# Nanobody variants against Multiprotein-bridging factor 1

This site on Multiprotein-bridging factor 1 mixes nonpolar side chains with several acidic ones and an arginine, spread over helices and a short loop. A binder has to cover greasy surface while giving the nearby charged and backbone groups either a partner or access to water. All structures and binding effects here are model predictions, and experiments might show something different.

Target sequence: MATDGKAVQKIFGEVLRAVRTEREISQQDLALEADLDRTYISMLERGLRQPTLSTLIALADAMGIDAASLVQETTDRLRT

Starting nanobody sequence: EVQLVESGGGVVQPGGSLRLSCAASGFRFKFYVMSWVRQAPGKGPEWVSSIIGYGGTTLYADSVKGRFTISRDNSKNTLYLQMNSLRPEDTALYYCARDLQHGGRRYPDVSSQGTLVTVSS

The predicted pose of the binder on its target:
């Protein structure tokens, strides 16, 4: 299966928003905890940017969740 | 509402086996480190085992290593602890917990009420 970069960005953004909101963390607070810009968080969630691996790990740590699970959920949704 | 509900406790003779289950609801189970913790009568809580993410990494307290196996089924939102070669010192209230992790630290933010495991002759 060929990987579609736009599809990956969109699905990751949806996963990130879902987990962040379940954790009741604002975009501003996530940005502060992960040492990122709030606007960048917004762009990620809207599927407009691709995170680096280090950014993905920082986001997971800031939300208190397992970083590998963000990747796994993204790839699972791509396959369905 | 985040809930963890455990089952499978009971009375067993030394050398016996039990399998505990923990049903999770109200949160995205697959994203969290899950743990088993036990509390013997008159003692404080003791971490038993943890399982990370999609089940690829497991950790055990030295006292249970080789005898207990933690596992999870993310499709059923269920955590398990297979306890073999049980000893009287394993007698405790066993409960499951959702752990958060920050900078290498883990701490439970949600726990179940517990199921009693008694190992006696």
């Amino acid at each position: 299966m060929a990987t579609d970069g736009k599809a990956v960005q969109k699905i990751f953004g949806e996963v990130l928003r879902a987990v962040r909101t379940e954790r009741e963390i604002s975009q501003q607070d996530l940005a502060l905890e992960a040492d990122l810009d709030r606007t960048y968080i917004s762009m990620l969630e809207r599927g407009l940017r691709q995170p680096t691996l280090s950014t993905l790990i920082a986001l997971a740590d800031a939300m208190g969740i397992d970083a590998a699970s963000l990747v796994q959920e993204t790839t699972d949704r791509l396959r369905t | 509402e985040v809930q963890l509900v455990e089952s499978g406790g009971g009375v067993v003779q030394p050398g016996g086996s039990l399998r505990l289950s923990c049903a999770a609801s109200g949160f995205r189970f697959k994203f969290y480190v899950m743990s088993w913790v036990r509390q013997a009568p008159g003692k404080g809580p003791e971490w038993v085992s943890s399982i990370i993410g999609y089940g690829g990494t497991t950790l055990y307290a030295d006292s249970v290593k080789g005898r207990f196996t933690i596992s999870r089924d993310n499709s059923k939102n269920t955590l398990y602890l297979q306890m073999n070669s049980l000893r009287p010192e394993d007698t405790a209230l066993y409960y499951c917990a959702r752990d958060l992790q920050h900078g290498g630290r883990r701490y439970p933010d949600v726990s179940s009420q517990g199921t009693l495991v008694t190992v006696s002759s």

Residues are numbered sequentially along each chain, without an antibody numbering scheme. Every mutation is in the binder, and each trial is compared with the working design, the best variant so far.

Trial 1. R28L is predicted to strengthen binding greatly. The arginine lies against target E22 and hydrogen-bonds to it through the backbone. Leucine still touches E22 and also reaches target V19, so the gain probably comes from covering that nonpolar side chain with another. R28L enters the working design.

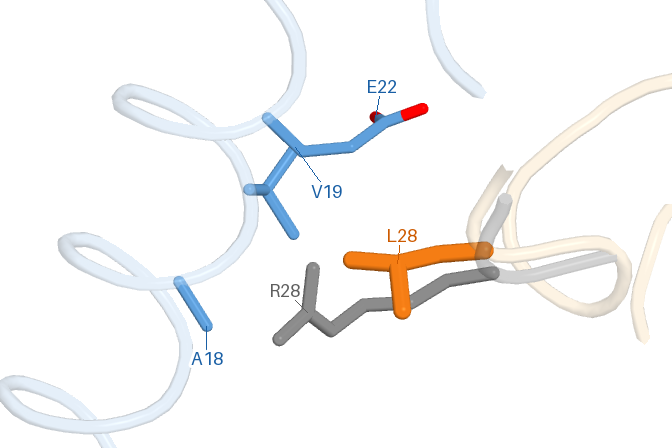
R28L beside target A18, V19 and E22, with the old side chain in gray, the new one in orange and target residues in blue. Dashes in these pictures mark polar contacts in a single prediction; the text goes by what most predictions agree on, which may be fewer bonds.

Trial 2. V33Y+I52S is predicted to strengthen binding. Binder V33 has no stable contact with the target, whereas the larger tyrosine rests against target D66. Binder position 52 only grazes D66 before and after. The added packing is a plausible cause, though neither mutation is tested alone. Both are carried forward.

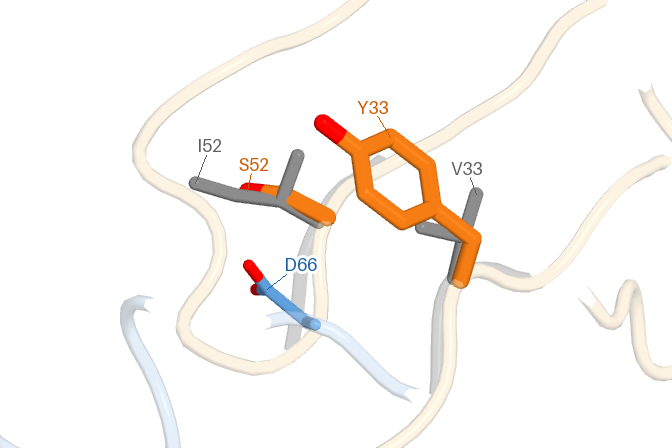
V33Y+I52S beside target D66.

Trial 3. With F31R, binding is predicted to weaken sharply. Binder F31 sits among target V15, V19, I65, S69, L70 and E73, and shares a backbone hydrogen bond with target D66. The variant cannot be placed reliably, but a charged group probably suits this largely nonpolar pocket poorly. F31 stays.

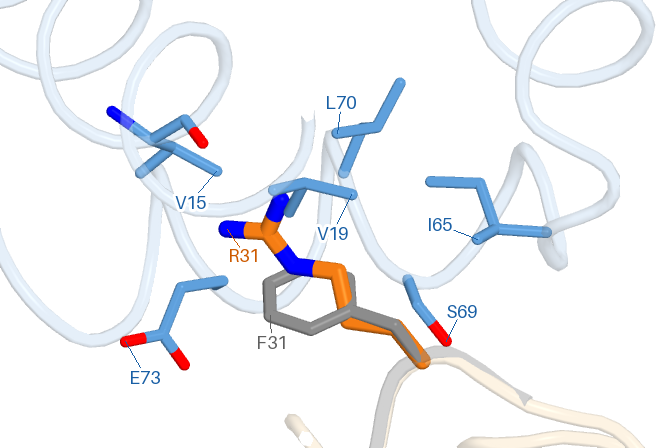
F31R laid onto the working design's pose, among target V15, V19, I65 and L70.

Trial 4. Y32K is predicted to weaken binding greatly. The tyrosine hydrogen-bonds to target E22 and lies against E22, R23 and I65. Lysine keeps only the I65 packing and brings a positive charge close to target R23. Lost contacts and repulsion may both contribute, and the tyrosine is retained.

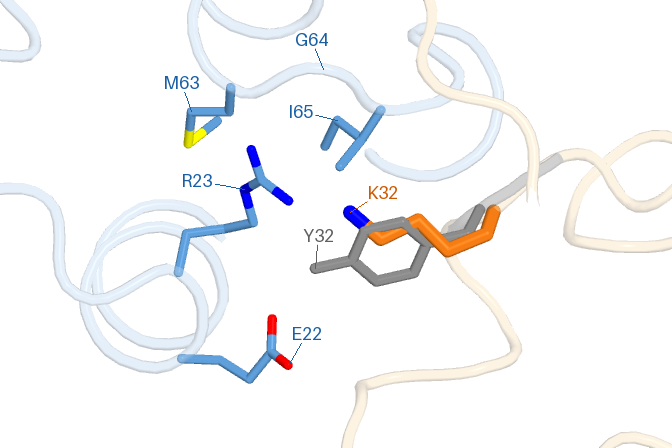
Y32K near target E22, R23 and I65.

Trial 5. For L28I+F31S, the prediction is much weaker binding. Isoleucine still covers target V19 and E22, though without the backbone bond to E22. Serine keeps the backbone bond to target D66 but touches only I65 in the pocket. The vacated pocket seems the likelier cause, and neither mutation is kept.

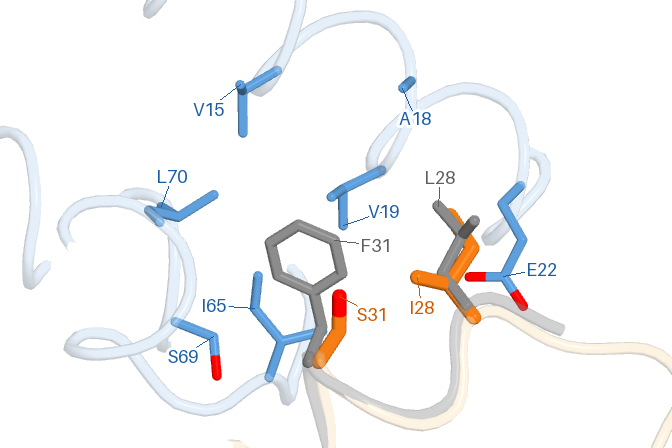
L28I+F31S with target V15, V19, E22 and I65.

Trial 6. F31N+H102I is predicted to weaken binding severely. It replaces the pocket-filling ring with a small polar amide and removes a histidine that touches target G64 and hydrogen-bonds to the backbone of target D61. No dependable bound structure emerges, so the new contacts are unknown and the blame cannot be divided. The pair is dropped.

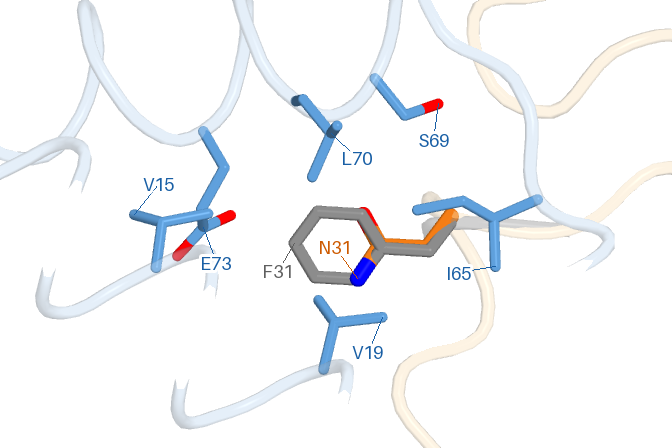
F31N among target V15, V19, I65 and L70.

Trial 7. Y54S leaves predicted binding about the same. The tyrosine lies on target S69 and Q72 and hydrogen-bonds to target E73, while serine instead makes backbone hydrogen bonds with target D66 and S69. One set of contacts may offset the other on this polar surface. The working design keeps Y54.

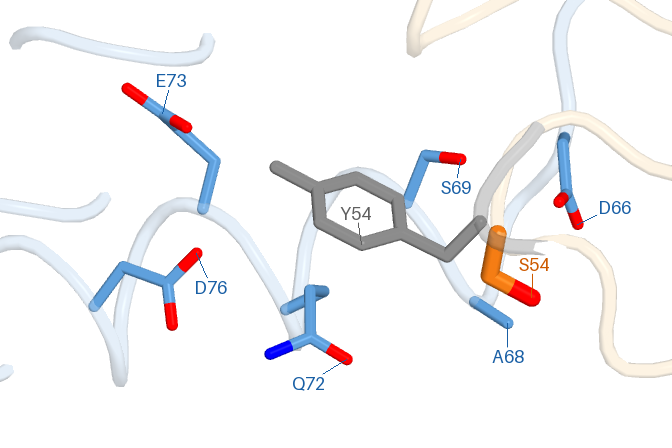
Y54S near target D66, S69, Q72 and E73.

Trial 8. Y32W+Y33K is predicted to weaken binding greatly. Tryptophan still meets target R23 and I65 but loses the hydrogen bond and packing with E22, while lysine preserves contact with target D66. Binder L100 also comes away from target R23. The bulkier ring may disturb this corner, although the lysine could contribute. Both tyrosines stay.

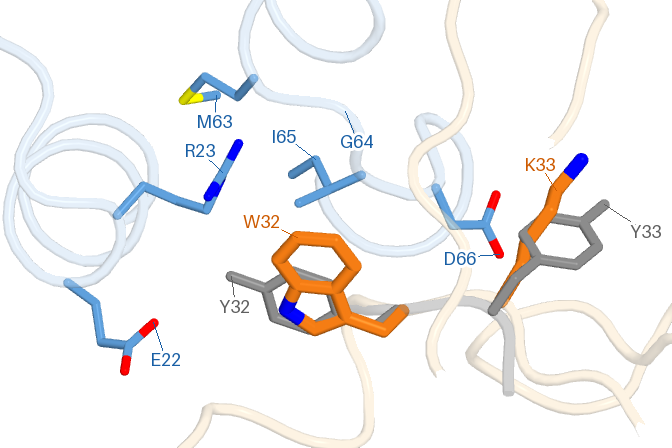
Y32W+Y33K with target E22, R23, I65 and D66.

Trial 9. R98Y+L100K brings a large predicted weakening of binding. Y98 removes a positive charge near target R23 but finds no lasting contact. K100 puts a positive charge back beside R23 and loses the leucine's contact with target G64. The hydrogen bonds from binder residues 101–103 to target G64 and D61 disappear too, suggesting that this binder loop shifts. Neither mutation is adopted.

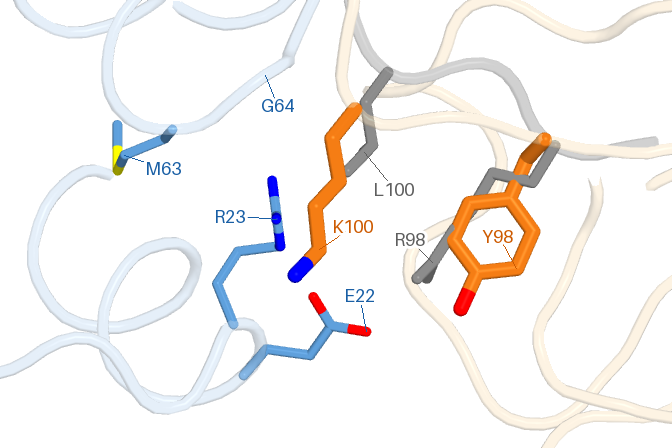
R98Y+L100K near target R23 and G64.

Trial 10. F31P is predicted to weaken binding sharply. Proline retains the backbone bond to target D66, but its packing shrinks to target I65, as serine's did. Because this mutation comes alone, it gives clearer evidence that the backbone bond is insufficient and that the pocket probably needs a large nonpolar side chain. F31 remains.

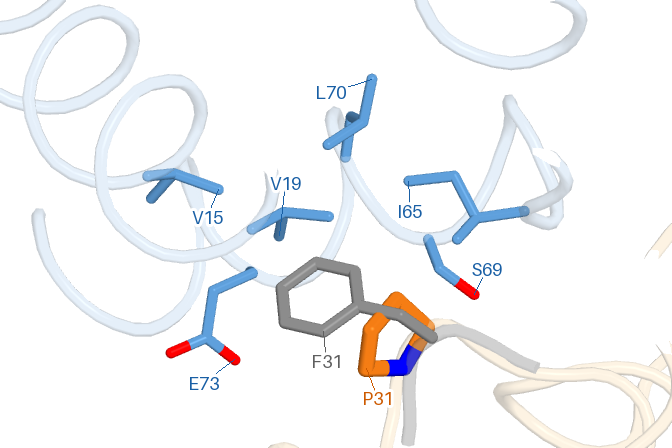
F31P among target V15, V19, I65 and L70.

Trial 11. With L28N+Q101Y, binding is predicted to weaken. Asparagine keeps the contacts with target E22 but loses target V19. Y101 preserves the backbone bond to target G64, and binder Y54 gains one to target S69. Uncovering V19 would fit the lesson of trial 1, though Y101 may share the cost. The pair is set aside.

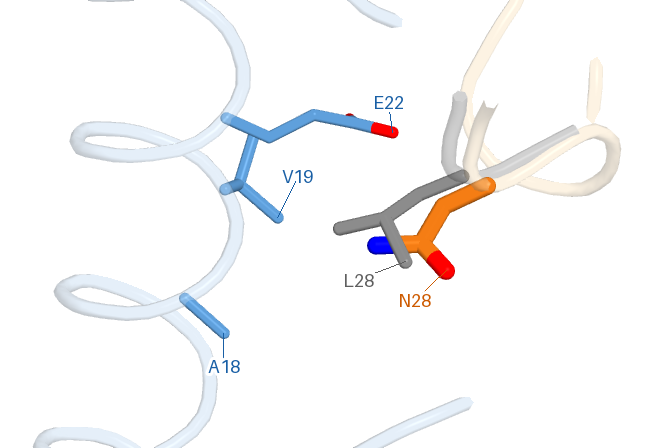
L28N beside target A18, V19 and E22.

Trial 12. F27L makes essentially no difference to predicted binding. Phenylalanine and leucine both merely brush target E22, so there appears to be little contact to lose. The working design is unchanged.

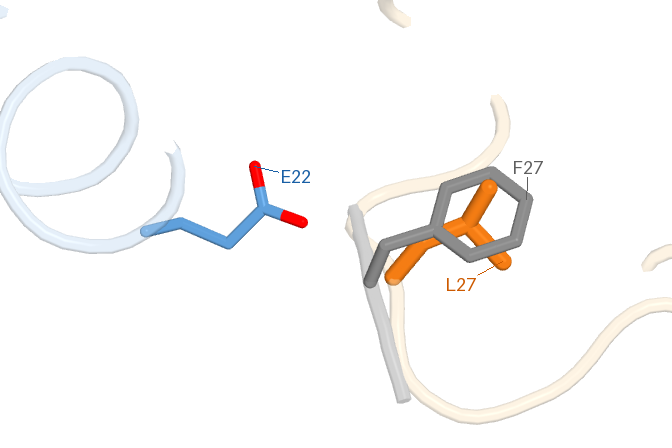
F27L beside target E22.

Trial 13. For F27V, predicted binding holds about level. The still smaller valine has the same marginal contact with target E22, suggesting that the interface is indifferent to the size of a nonpolar side chain here. F27 stays.

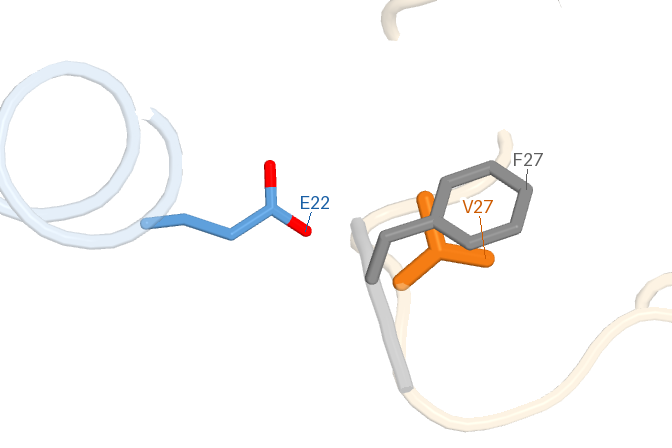
F27V beside target E22.

Trial 14. D99L+Q101S is predicted to strengthen binding. Binder position 99 only skims target G64 in either form, and serine keeps the glutamine's backbone bond to G64, so the contacts do not explain the gain. Removing a negative charge near a rather acidic site might help, but that is conjecture. Both mutations join the working design.

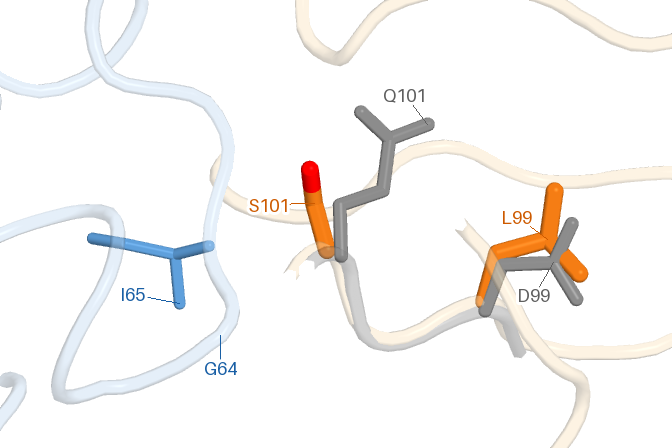
D99L+Q101S near target G64 and I65.

Trial 15. G53H+R98H is predicted to weaken binding greatly. Binder G53 makes a backbone hydrogen bond with target D66, and binder R98 sits near the like charge of target R23. The variant's placement is too uncertain to read contacts from. A ring may not fit where glycine was, or R98 may support the binder's own loop. Both original residues remain.

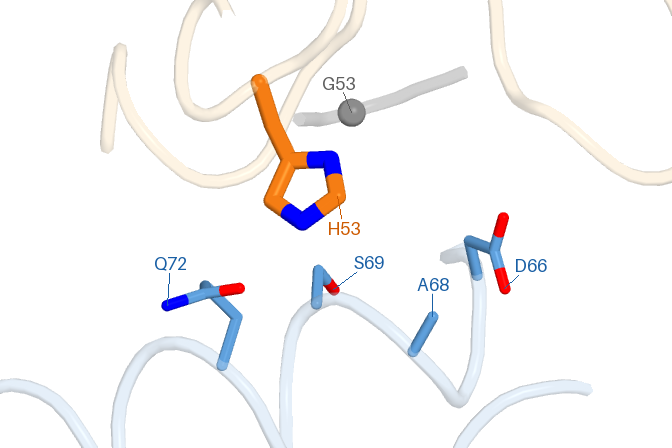
G53H near target D66, A68, S69 and Q72.

Trial 16. S101L+G103N gives weaker predicted binding. Both positions keep their backbone bonds, to target G64 and D61 respectively, but binder H102 between them loses its bond to the D61 backbone. Larger neighbours may nudge the histidine out of place. The pair is not carried forward.

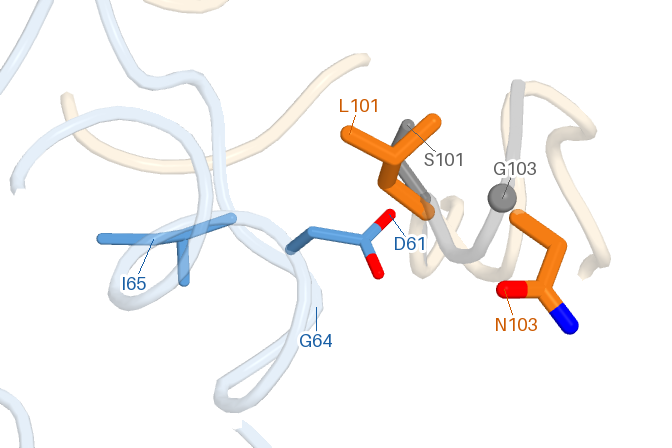
S101L+G103N with target D61, G64 and I65.

Trial 17. L100D is predicted to weaken binding severely. Leucine rests on target R23 and G64, whereas aspartate hardly reaches either and forms no salt bridge with the arginine. Binder L28 also loses its backbone bond to target E22. Packing appears to matter more here than an opposite charge, and L100 stays.

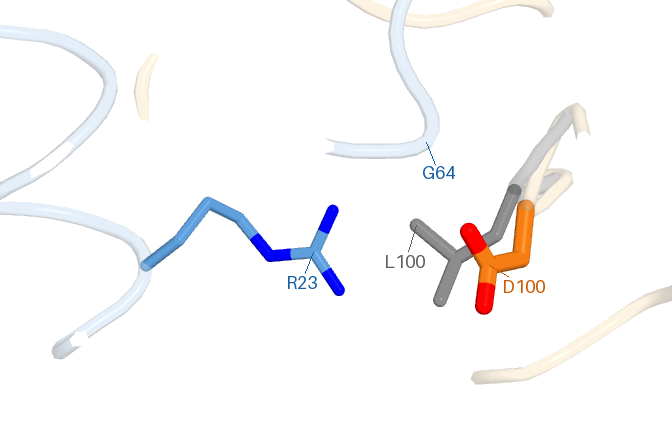
L100D beside target R23 and G64.

Trial 18. With S52M+L100F, binding is predicted to weaken greatly. Methionine makes only glancing contact with target D66 and A68, and phenylalanine meets target R23 and G64 as leucine did. However, binder Y32 loses its packing on R23, and binder L28 its backbone bond to target E22. Added bulk at either position may unsettle the fit. Neither mutation is kept.

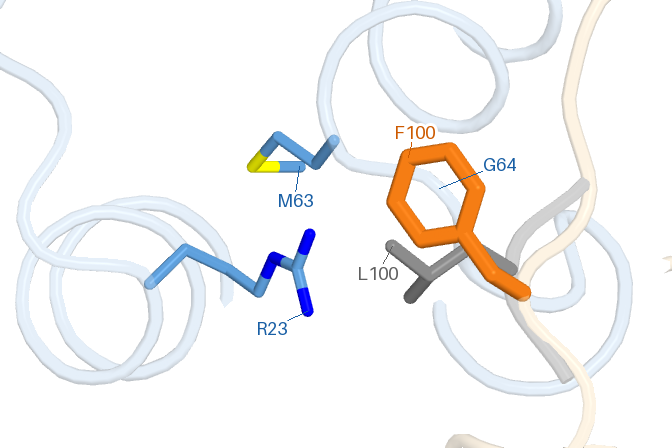
L100F near target R23, M63 and G64.

The best design overall is the working design from trial 14, which carries R28L+V33Y+I52S+D99L+Q101S. It is predicted to bind far more strongly than the start, and its interface is modelled with confidence.

Final nanobody sequence: EVQLVESGGGVVQPGGSLRLSCAASGFLFKFYYMSWVRQAPGKGPEWVSSISGYGGTTLYADSVKGRFTISRDNSKNTLYLQMNSLRPEDTALYYCARLLSHGGRRYPDVSSQGTLVTVSS

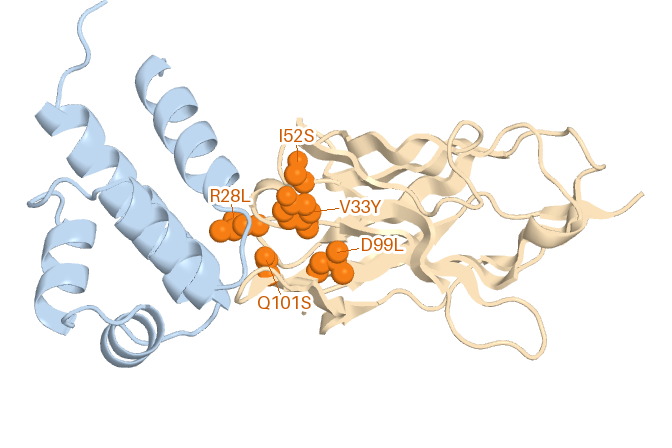
The whole final complex, with the target in pale blue, the binder in pale orange and side chains that differ from the start as orange spheres.

Against this target, the predictions favor a large nonpolar side chain at binder position 31, where phenylalanine fills the pocket around target V15, V19, I65 and L70. They favor leucine at binder position 28 to cover target V19, tyrosine at 32 to combine packing with a hydrogen bond to target E22, and leucine at 100 against target R23 and G64. Around these, binder K30 forms a salt bridge with target E73, while binder G53 and residues 101–103 hydrogen-bond to target D66, G64 and D61. Binder Y33 with S52, and L99 with S101, are supported only as pairs, and positions 27 and 54 tolerate the replacements tried.

The predictions argue against small or charged residues at binder position 31, lysine at 32 and aspartate at 100. Less certainly, since the evidence comes from paired mutations, they also disfavor lysine at 100 and extra bulk at 32, 53, 100 or 103.